# Fitting a minibinder to acyl carrier protein I

The starting design is a 72-residue minibinder that lays its first two helices against an acidic face of its target, chloroplast acyl carrier protein I.

Target sequence: AKKETIDKVSDIVKEKLALGADVVVTADSEFSKLGADSLDTVEIVMNLEEEFGINVDEDKAQDISTIQQAADVIEGLLEKKA

Starting binder: NNLNAASAGERARRVRRLMRRIAIVIRKKRAAGDYEAQSPEFMRKAIALLKKYAPHMSDEELYDRLMELVNQ

Predicted structure:
Amino acid sequence: AKKETIDKVSDIVKEKLALGADVVVTADSEFSKLGADSLDTVEIVMNLEEEFGINVDEDKAQDISTIQQAADVIEGLLEKKA
Amino acid sequence: NNLNAASAGERARRVRRLMRRIAIVIRKKRAAGDYEAQSPEFMRKAIALLKKYAPHMSDEELYDRLMELVNQ
């Protein structure tokens, strides 16, 4: 995924989970290891849909557990939307 | 004007999608034997999340609609 997409996803995740500025989030970071429970993850995906103007299928939403995975799903949906 | 009506429809679709995803979480936890997804604490968190996106709906309406999806 593009760095821009990864950075936007990372910012949203940091904000939702209230992570400090000193917490390092990378493309490989898992939401659960950052402290997200299942409801947090659902809300993160919802926030991402709003940010990018996309709709993530329920099946694909279950496949999202890292920053990279979220960014890849988002970019795939943006291509279909265009 | 028509833009306000479209915005209301978009918010309603977002809430329904959110409900479906929460219902999937609950159903998966039930299938795994995890009763925490039936706890009052979990349900309060789920309703609070839904309320963020549908502040005009009562807790009872949100609960009833969510449980319809869970129990279908």

At the centre, the binder's Leu18 and Tyr53 rest on the target's Met46, while its Ile22, Phe42 and Ala46 gather around target Leu39. Nearby, binder Arg14 pairs with target Glu50, Arg17 and Arg21 with Glu49, Arg20 with Glu58, and Lys52 with Glu43. All structures and binding effects here come from computation, not experiment. Every mutation is made on the binder, starting from the best design so far.

## Step 1

With isoleucine 22 to valine and phenylalanine 42 to threonine, predicted affinity is on par with the start. Val22 still lies against target Leu39, whereas Thr42 only grazes it, so an aromatic ring seems dispensable here. Neither mutation is kept.

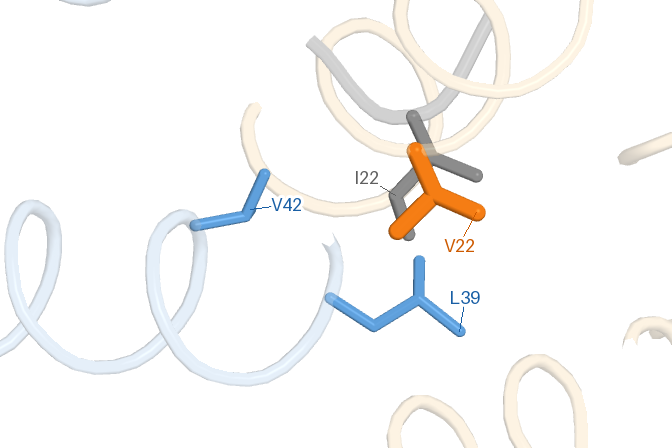
Isoleucine 22 to valine, with the old side chain gray, the new one orange, and target Leu39 and Val42 blue. These views use one predicted model apiece and draw its polar contacts as dashes; the text follows the consensus of the predictions, so the two can differ.

## Step 2

Arginine 14 to lysine and leucine 18 to phenylalanine leave computed affinity about the same. Lys14 preserves the salt bridge to target Glu50. Phe18 spreads over target Val42, Glu43 and Met46, but binder Leu49 and Tyr53 lose some packing, perhaps offsetting the gain. The starting design stays.

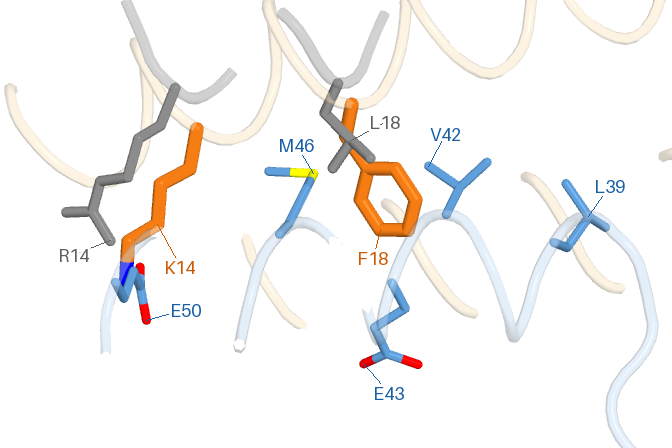
Leucine 18 to phenylalanine and arginine 14 to lysine, near target Val42, Glu43, Met46 and Glu50.

## Step 3

Carrying arginine 14 to lysine and arginine 17 to histidine, the binder is expected to attach about as firmly as before. Both positions lose their salt bridges, yet Lys14 still touches target Glu50 and His17 hydrogen-bonds to target Glu49, which may compensate. The pair is set aside.

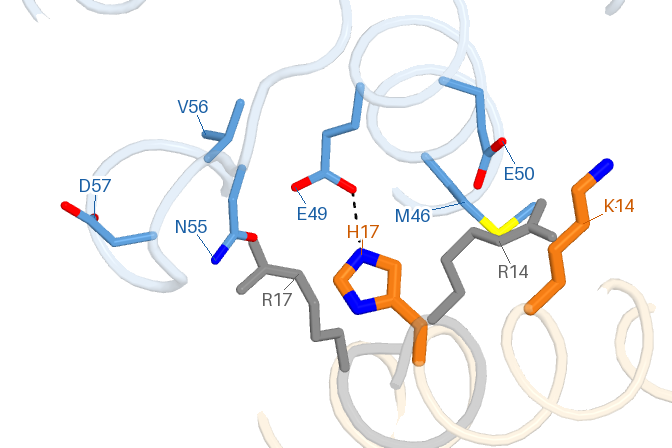
Arginine 17 to histidine and arginine 14 to lysine, near target Met46, Glu49 and Glu50.

## Step 4

With arginine 17 to tyrosine, arginine 21 to tryptophan and lysine 28 to glutamine, modelled affinity declines. The rings find new surface, Tyr17 on target Met46 and Glu58, and Trp21 on target Val42, Val45 and Ala61. However, the salt bridges to target Glu49 disappear, and Gln28 lets go of target Gln62. Added packing apparently cannot replace these polar links, and the start remains the best design so far.

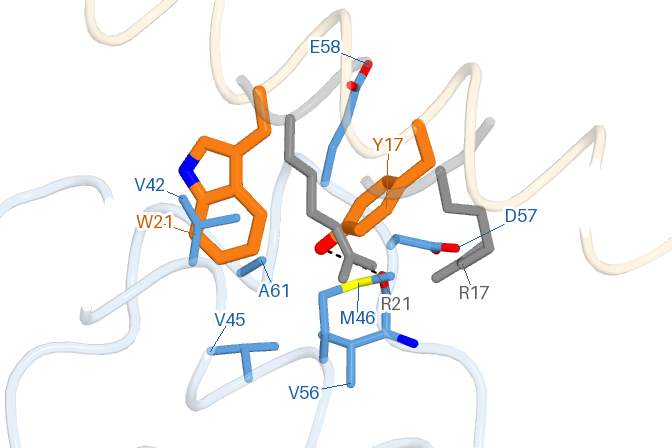
Arginine 21 to tryptophan and arginine 17 to tyrosine, near target Val42, Val45, Met46 and Ala61.

## Step 5

Leucine 18 to alanine, leucine 49 to isoleucine and arginine 65 to leucine increase predicted affinity. Ala18 still meets target Met46, and Ile49 adds target Leu39 to its contact with Glu43. Position 65 has no lasting contact before or after. Binder Arg21 now also reaches target Met46, and binder Lys45 reaches target Leu39. The helices may be settling more snugly, though no single mutation can be credited. All three are carried forward.

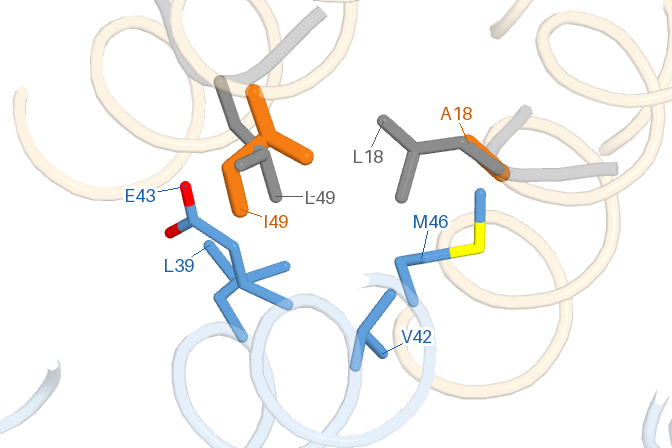
Leucine 49 to isoleucine and leucine 18 to alanine, near target Leu39, Glu43 and Met46.

## Step 6

Given isoleucine 22 to methionine and lysine 52 to methionine, the binder is predicted to hold less firmly than the best design so far. Met22 keeps the contact with target Leu39, but uncharged Met52 cannot form a salt bridge with target Glu43. Binder Tyr53 also loses its hold on target Glu50. Either loss could contribute, and both mutations are dropped.

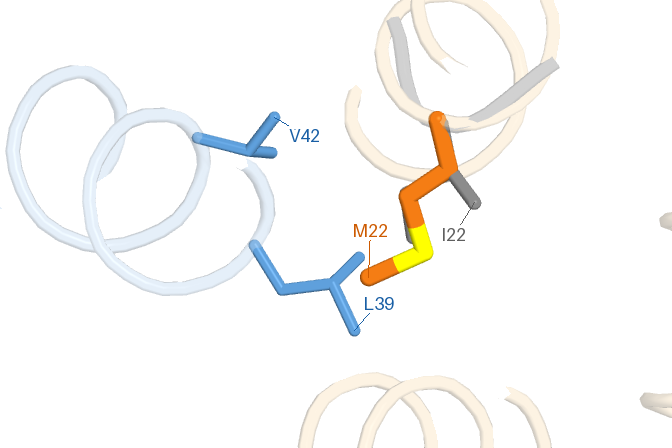
Isoleucine 22 to methionine, beside target Leu39 and Val42.

## Step 7

With arginine 17 to tyrosine and arginine 20 to lysine, computed affinity falls. Arg20 has no stable partner in the current design, and Lys20 gains a salt bridge to target Glu58. Tyr17, however, merely brushes target Glu49 and Asn55, where arginine makes a salt bridge and a hydrogen bond. That loss probably outweighs the gain, and the pair is discarded.

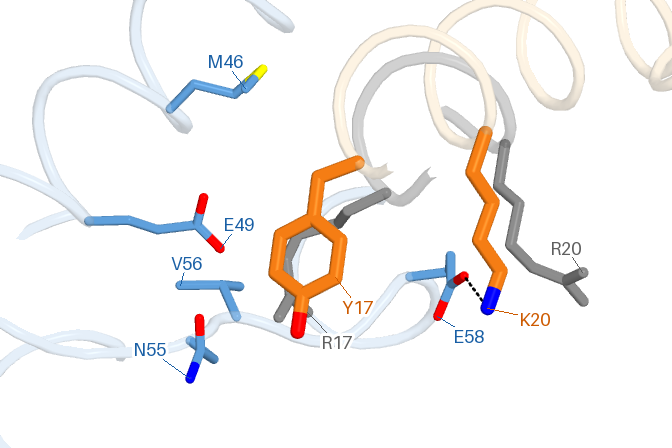
Arginine 17 to tyrosine and arginine 20 to lysine, near target Glu49, Asn55 and Glu58.

## Step 8

Alanine 6 to methionine and isoleucine 24 to arginine raise modelled affinity. Isoleucine only leans on target Glu58, whereas Arg24 also pairs with its charge and hydrogen-bonds to target Gln62. A long, positive side chain suits this polar edge. Loop position 6 makes no regular contact in either form, so Arg24 is the likelier cause, although it is not tested alone. Both mutations are kept.

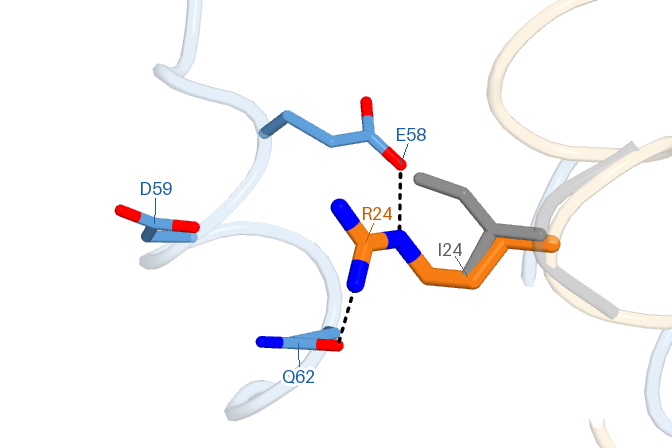
Isoleucine 24 to arginine, beside target Glu58, Asp59 and Gln62.

## Step 9

Carrying arginine 20 to lysine, isoleucine 22 to leucine and lysine 52 to histidine, the binder is expected to attach less firmly. Position 20 has little contact to lose. Leu22 shifts from target Leu39 to Val42, and His52 gives up the salt bridge to target Glu43. As in step 6, positions 22 and 52 change together, so their effects cannot be separated. The step 8 design stands.

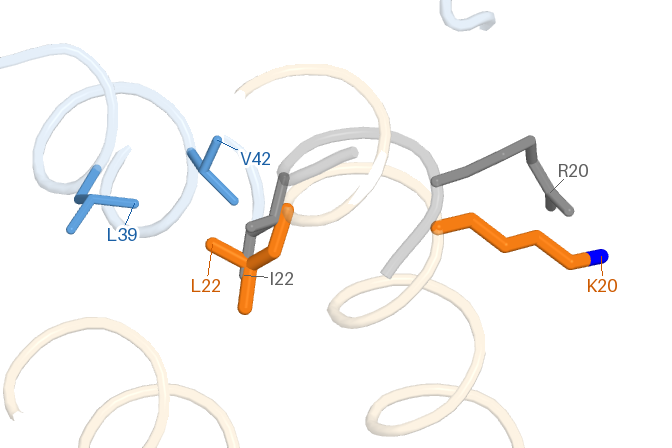
Isoleucine 22 to leucine and arginine 20 to lysine, shown with target Leu39 and Val42.

## Step 10

With asparagine 4 to proline, arginine 17 to lysine and glutamine 38 to asparagine, predicted affinity is level with the best design so far. Lys17 maintains the bonds to target Glu49 and Asn55, suggesting that another flexible, positive side chain can do arginine's job. The two loop positions stay out of the interface. Nothing is carried forward.

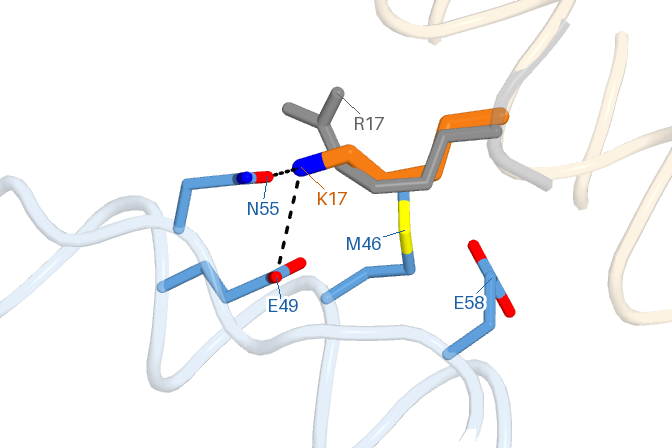
Arginine 17 to lysine, beside target Met46, Glu49 and Asn55.

## Step 11

Arginine 17 to phenylalanine and lysine 45 to glutamate decrease computed affinity. Phe17 has no polar group to offer target Glu49 or Asn55. Lys45 forms salt bridges with target Asp37 and Asp40, and glutamate puts a negative charge beside them instead. Lost attraction and new repulsion plausibly both matter, and the variant is dropped.

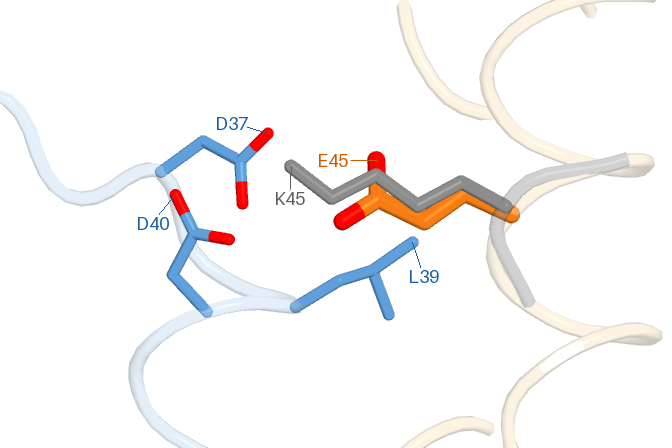
Lysine 45 to glutamate, beside target Asp37, Leu39 and Asp40.

## Step 12

Given alanine 18 to valine, arginine 24 to tyrosine and phenylalanine 42 to leucine, the binder is predicted to hold far less firmly. It cannot be placed reliably on the target, so there are no new contacts to explain the result. Tyrosine lacks the charge that pairs with target Glu58, but blaming it would be a guess. None of the three is kept.

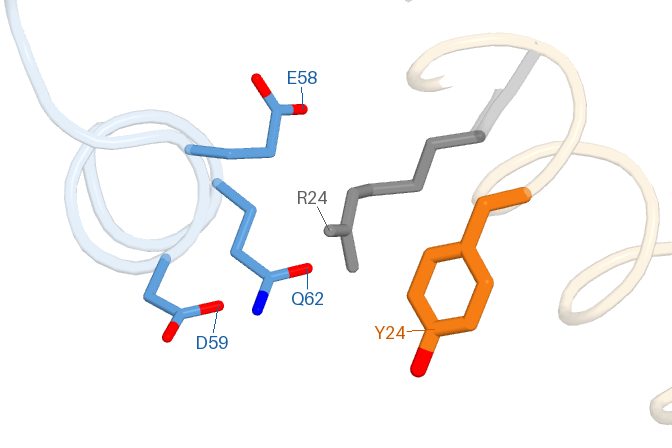
Arginine 24 to tyrosine, overlaid on the earlier design's pose near target Glu58, Asp59 and Gln62.

## Step 13

With arginine 17 to glycine and valine 25 to serine, modelled affinity drops sharply. Ser25 swaps packing on target Ser38 for a hydrogen bond, while Gly17 abandons target Glu49 and Asn55. Glycine also tends to destabilize helices, which may deepen the loss. The step 8 design remains in place.

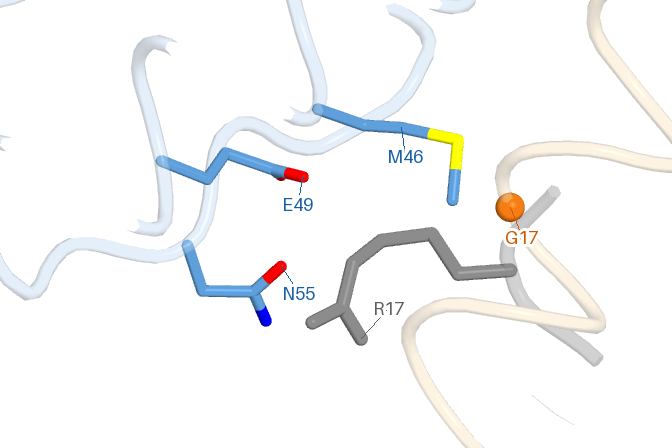
Arginine 17 to glycine, near target Met46, Glu49 and Asn55.

## Step 14

Arginine 14 to proline, alanine 18 to leucine and arginine 21 to glutamine lower predicted affinity. Pro14 and Leu18 both sit against target Met46, and Gln21 hydrogen-bonds to target Glu58. Gone, however, are Arg21's salt bridge to target Glu49 and its hydrogen bond to the backbone of target Val56. Proline may also strain the binder's first helix. The mutations are discarded.

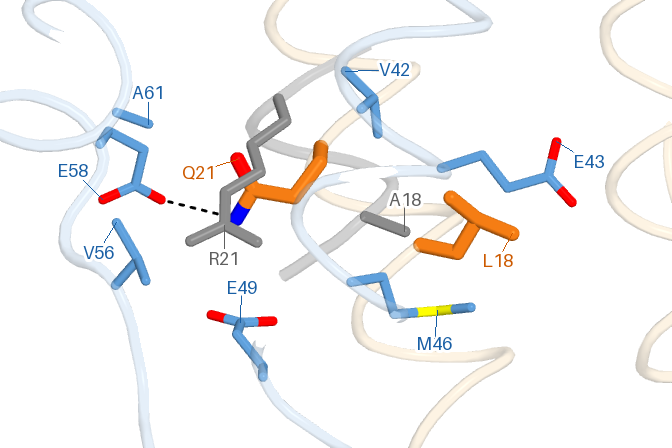
Arginine 21 to glutamine and alanine 18 to leucine, near target Val42, Met46, Glu49 and Val56.

## Step 15

Carrying asparagine 1 to serine and aspartate 64 to arginine, the binder is expected to attach more firmly. Neither position touches the target consistently, before or after, so contacts do not explain the gain. A more positive binder might attract this acidic protein from a distance. Both mutations join the best design so far.

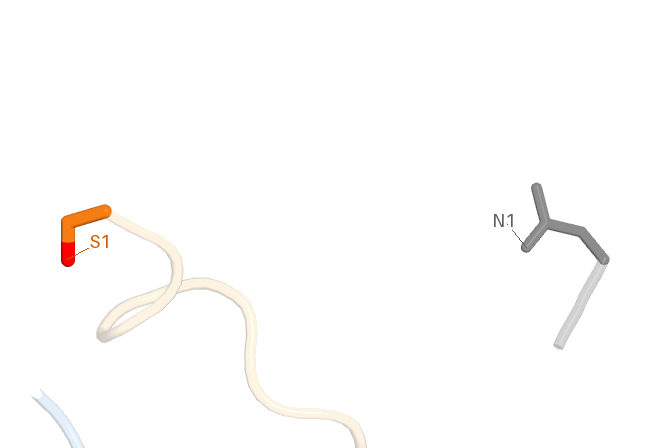
Asparagine 1 to serine, with the old binder overlaid on the new pose and no target residue near enough to draw.

## Step 16

With arginine 21 to tryptophan and phenylalanine 42 to glutamine, computed affinity declines steeply. Gln42 stays on target Leu39 and hydrogen-bonds to target Asp37. Trp21 covers more surface, including target Val45 and Ala61, but forfeits the bonds to target Glu49 and Val56. Again, bulk seems a poor substitute for arginine's polar contacts. The pair is set aside.

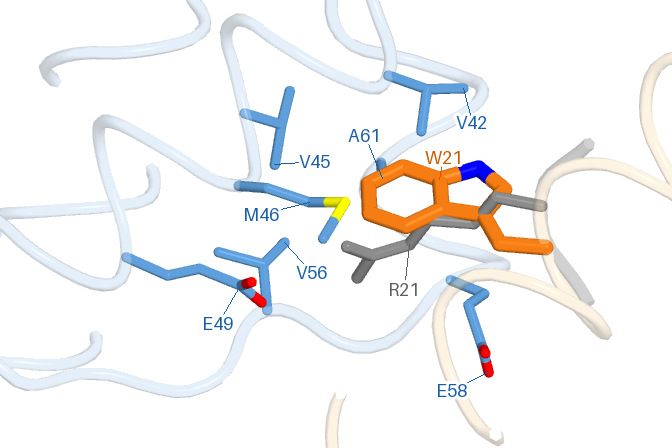
Arginine 21 to tryptophan, near target Val45, Glu49, Val56 and Ala61.

## Step 17

Arginine 17 to lysine and arginine 20 to methionine give a predicted affinity that roughly matches the best design so far. Lys17 again holds target Glu49 and Asn55, and Met20 surrenders only a faint contact with target Glu58, which probably costs little. Neither is adopted.

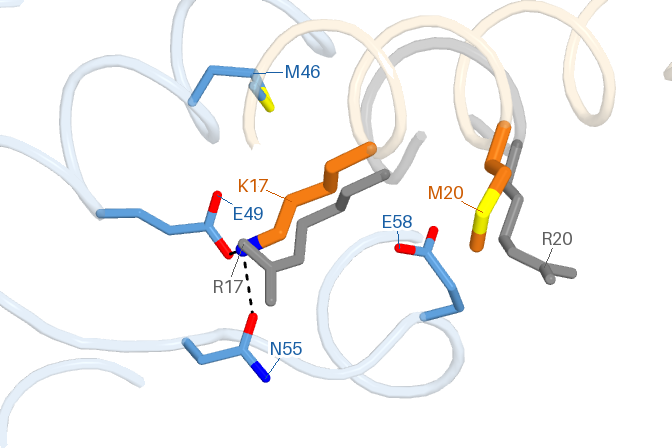
Arginine 17 to lysine and arginine 20 to methionine, near target Glu49, Asn55 and Glu58.

## What this target wants from a binder

The overall best is the step 15 design, which combines the mutations of steps 5, 8 and 15 and is predicted to bind far better than the start.

Final binder: SNLNAMSAGERARRVRRAMRRIARVIRKKRAAGDYEAQSPEFMRKAIAILKKYAPHMSDEELYRLLMELVNQ

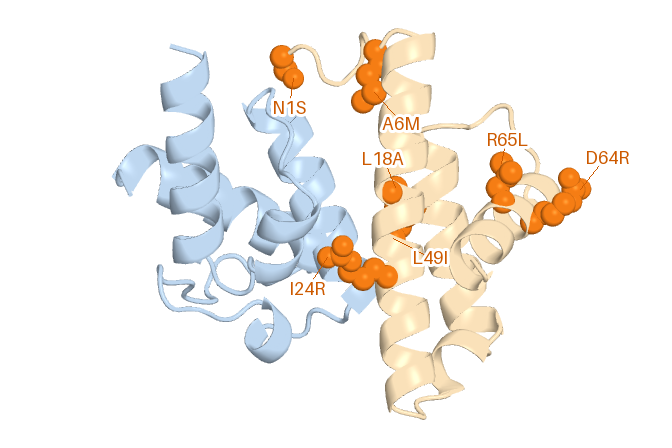
The final complex, with the target pale blue, the binder pale orange and side chains that differ from the start as orange spheres.

The predictions favor a nonpolar centre ringed by positive charge. In the centre, binder Ile22, Phe42, Ala46 and Ile49 surround target Leu39, while binder Ala18 and Tyr53 cover target Met46. Bulk is not clearly rewarded: alanine suffices at position 18, and smaller residues are tolerated together at 22 and 42.

Around that centre, the models prefer arginine at binder position 21, joining target Glu49 and the Val56 backbone. Position 17 appears to need a side chain that also bonds to Glu49, as arginine, lysine and histidine do. Binder Arg24 suits target Glu58 and Gln62, Lys45 suits target Asp37 and Asp40, and Lys52 suits target Glu43. Binder position 20 seems more permissive.

Because mutations always come in groups here, these preferences are inferences. The predictions argue against tyrosine, phenylalanine or glycine at binder position 17, tryptophan or glutamine at 21, negative charge at 45, and, more broadly, trading the bonds to target Glu49 for extra nonpolar contact.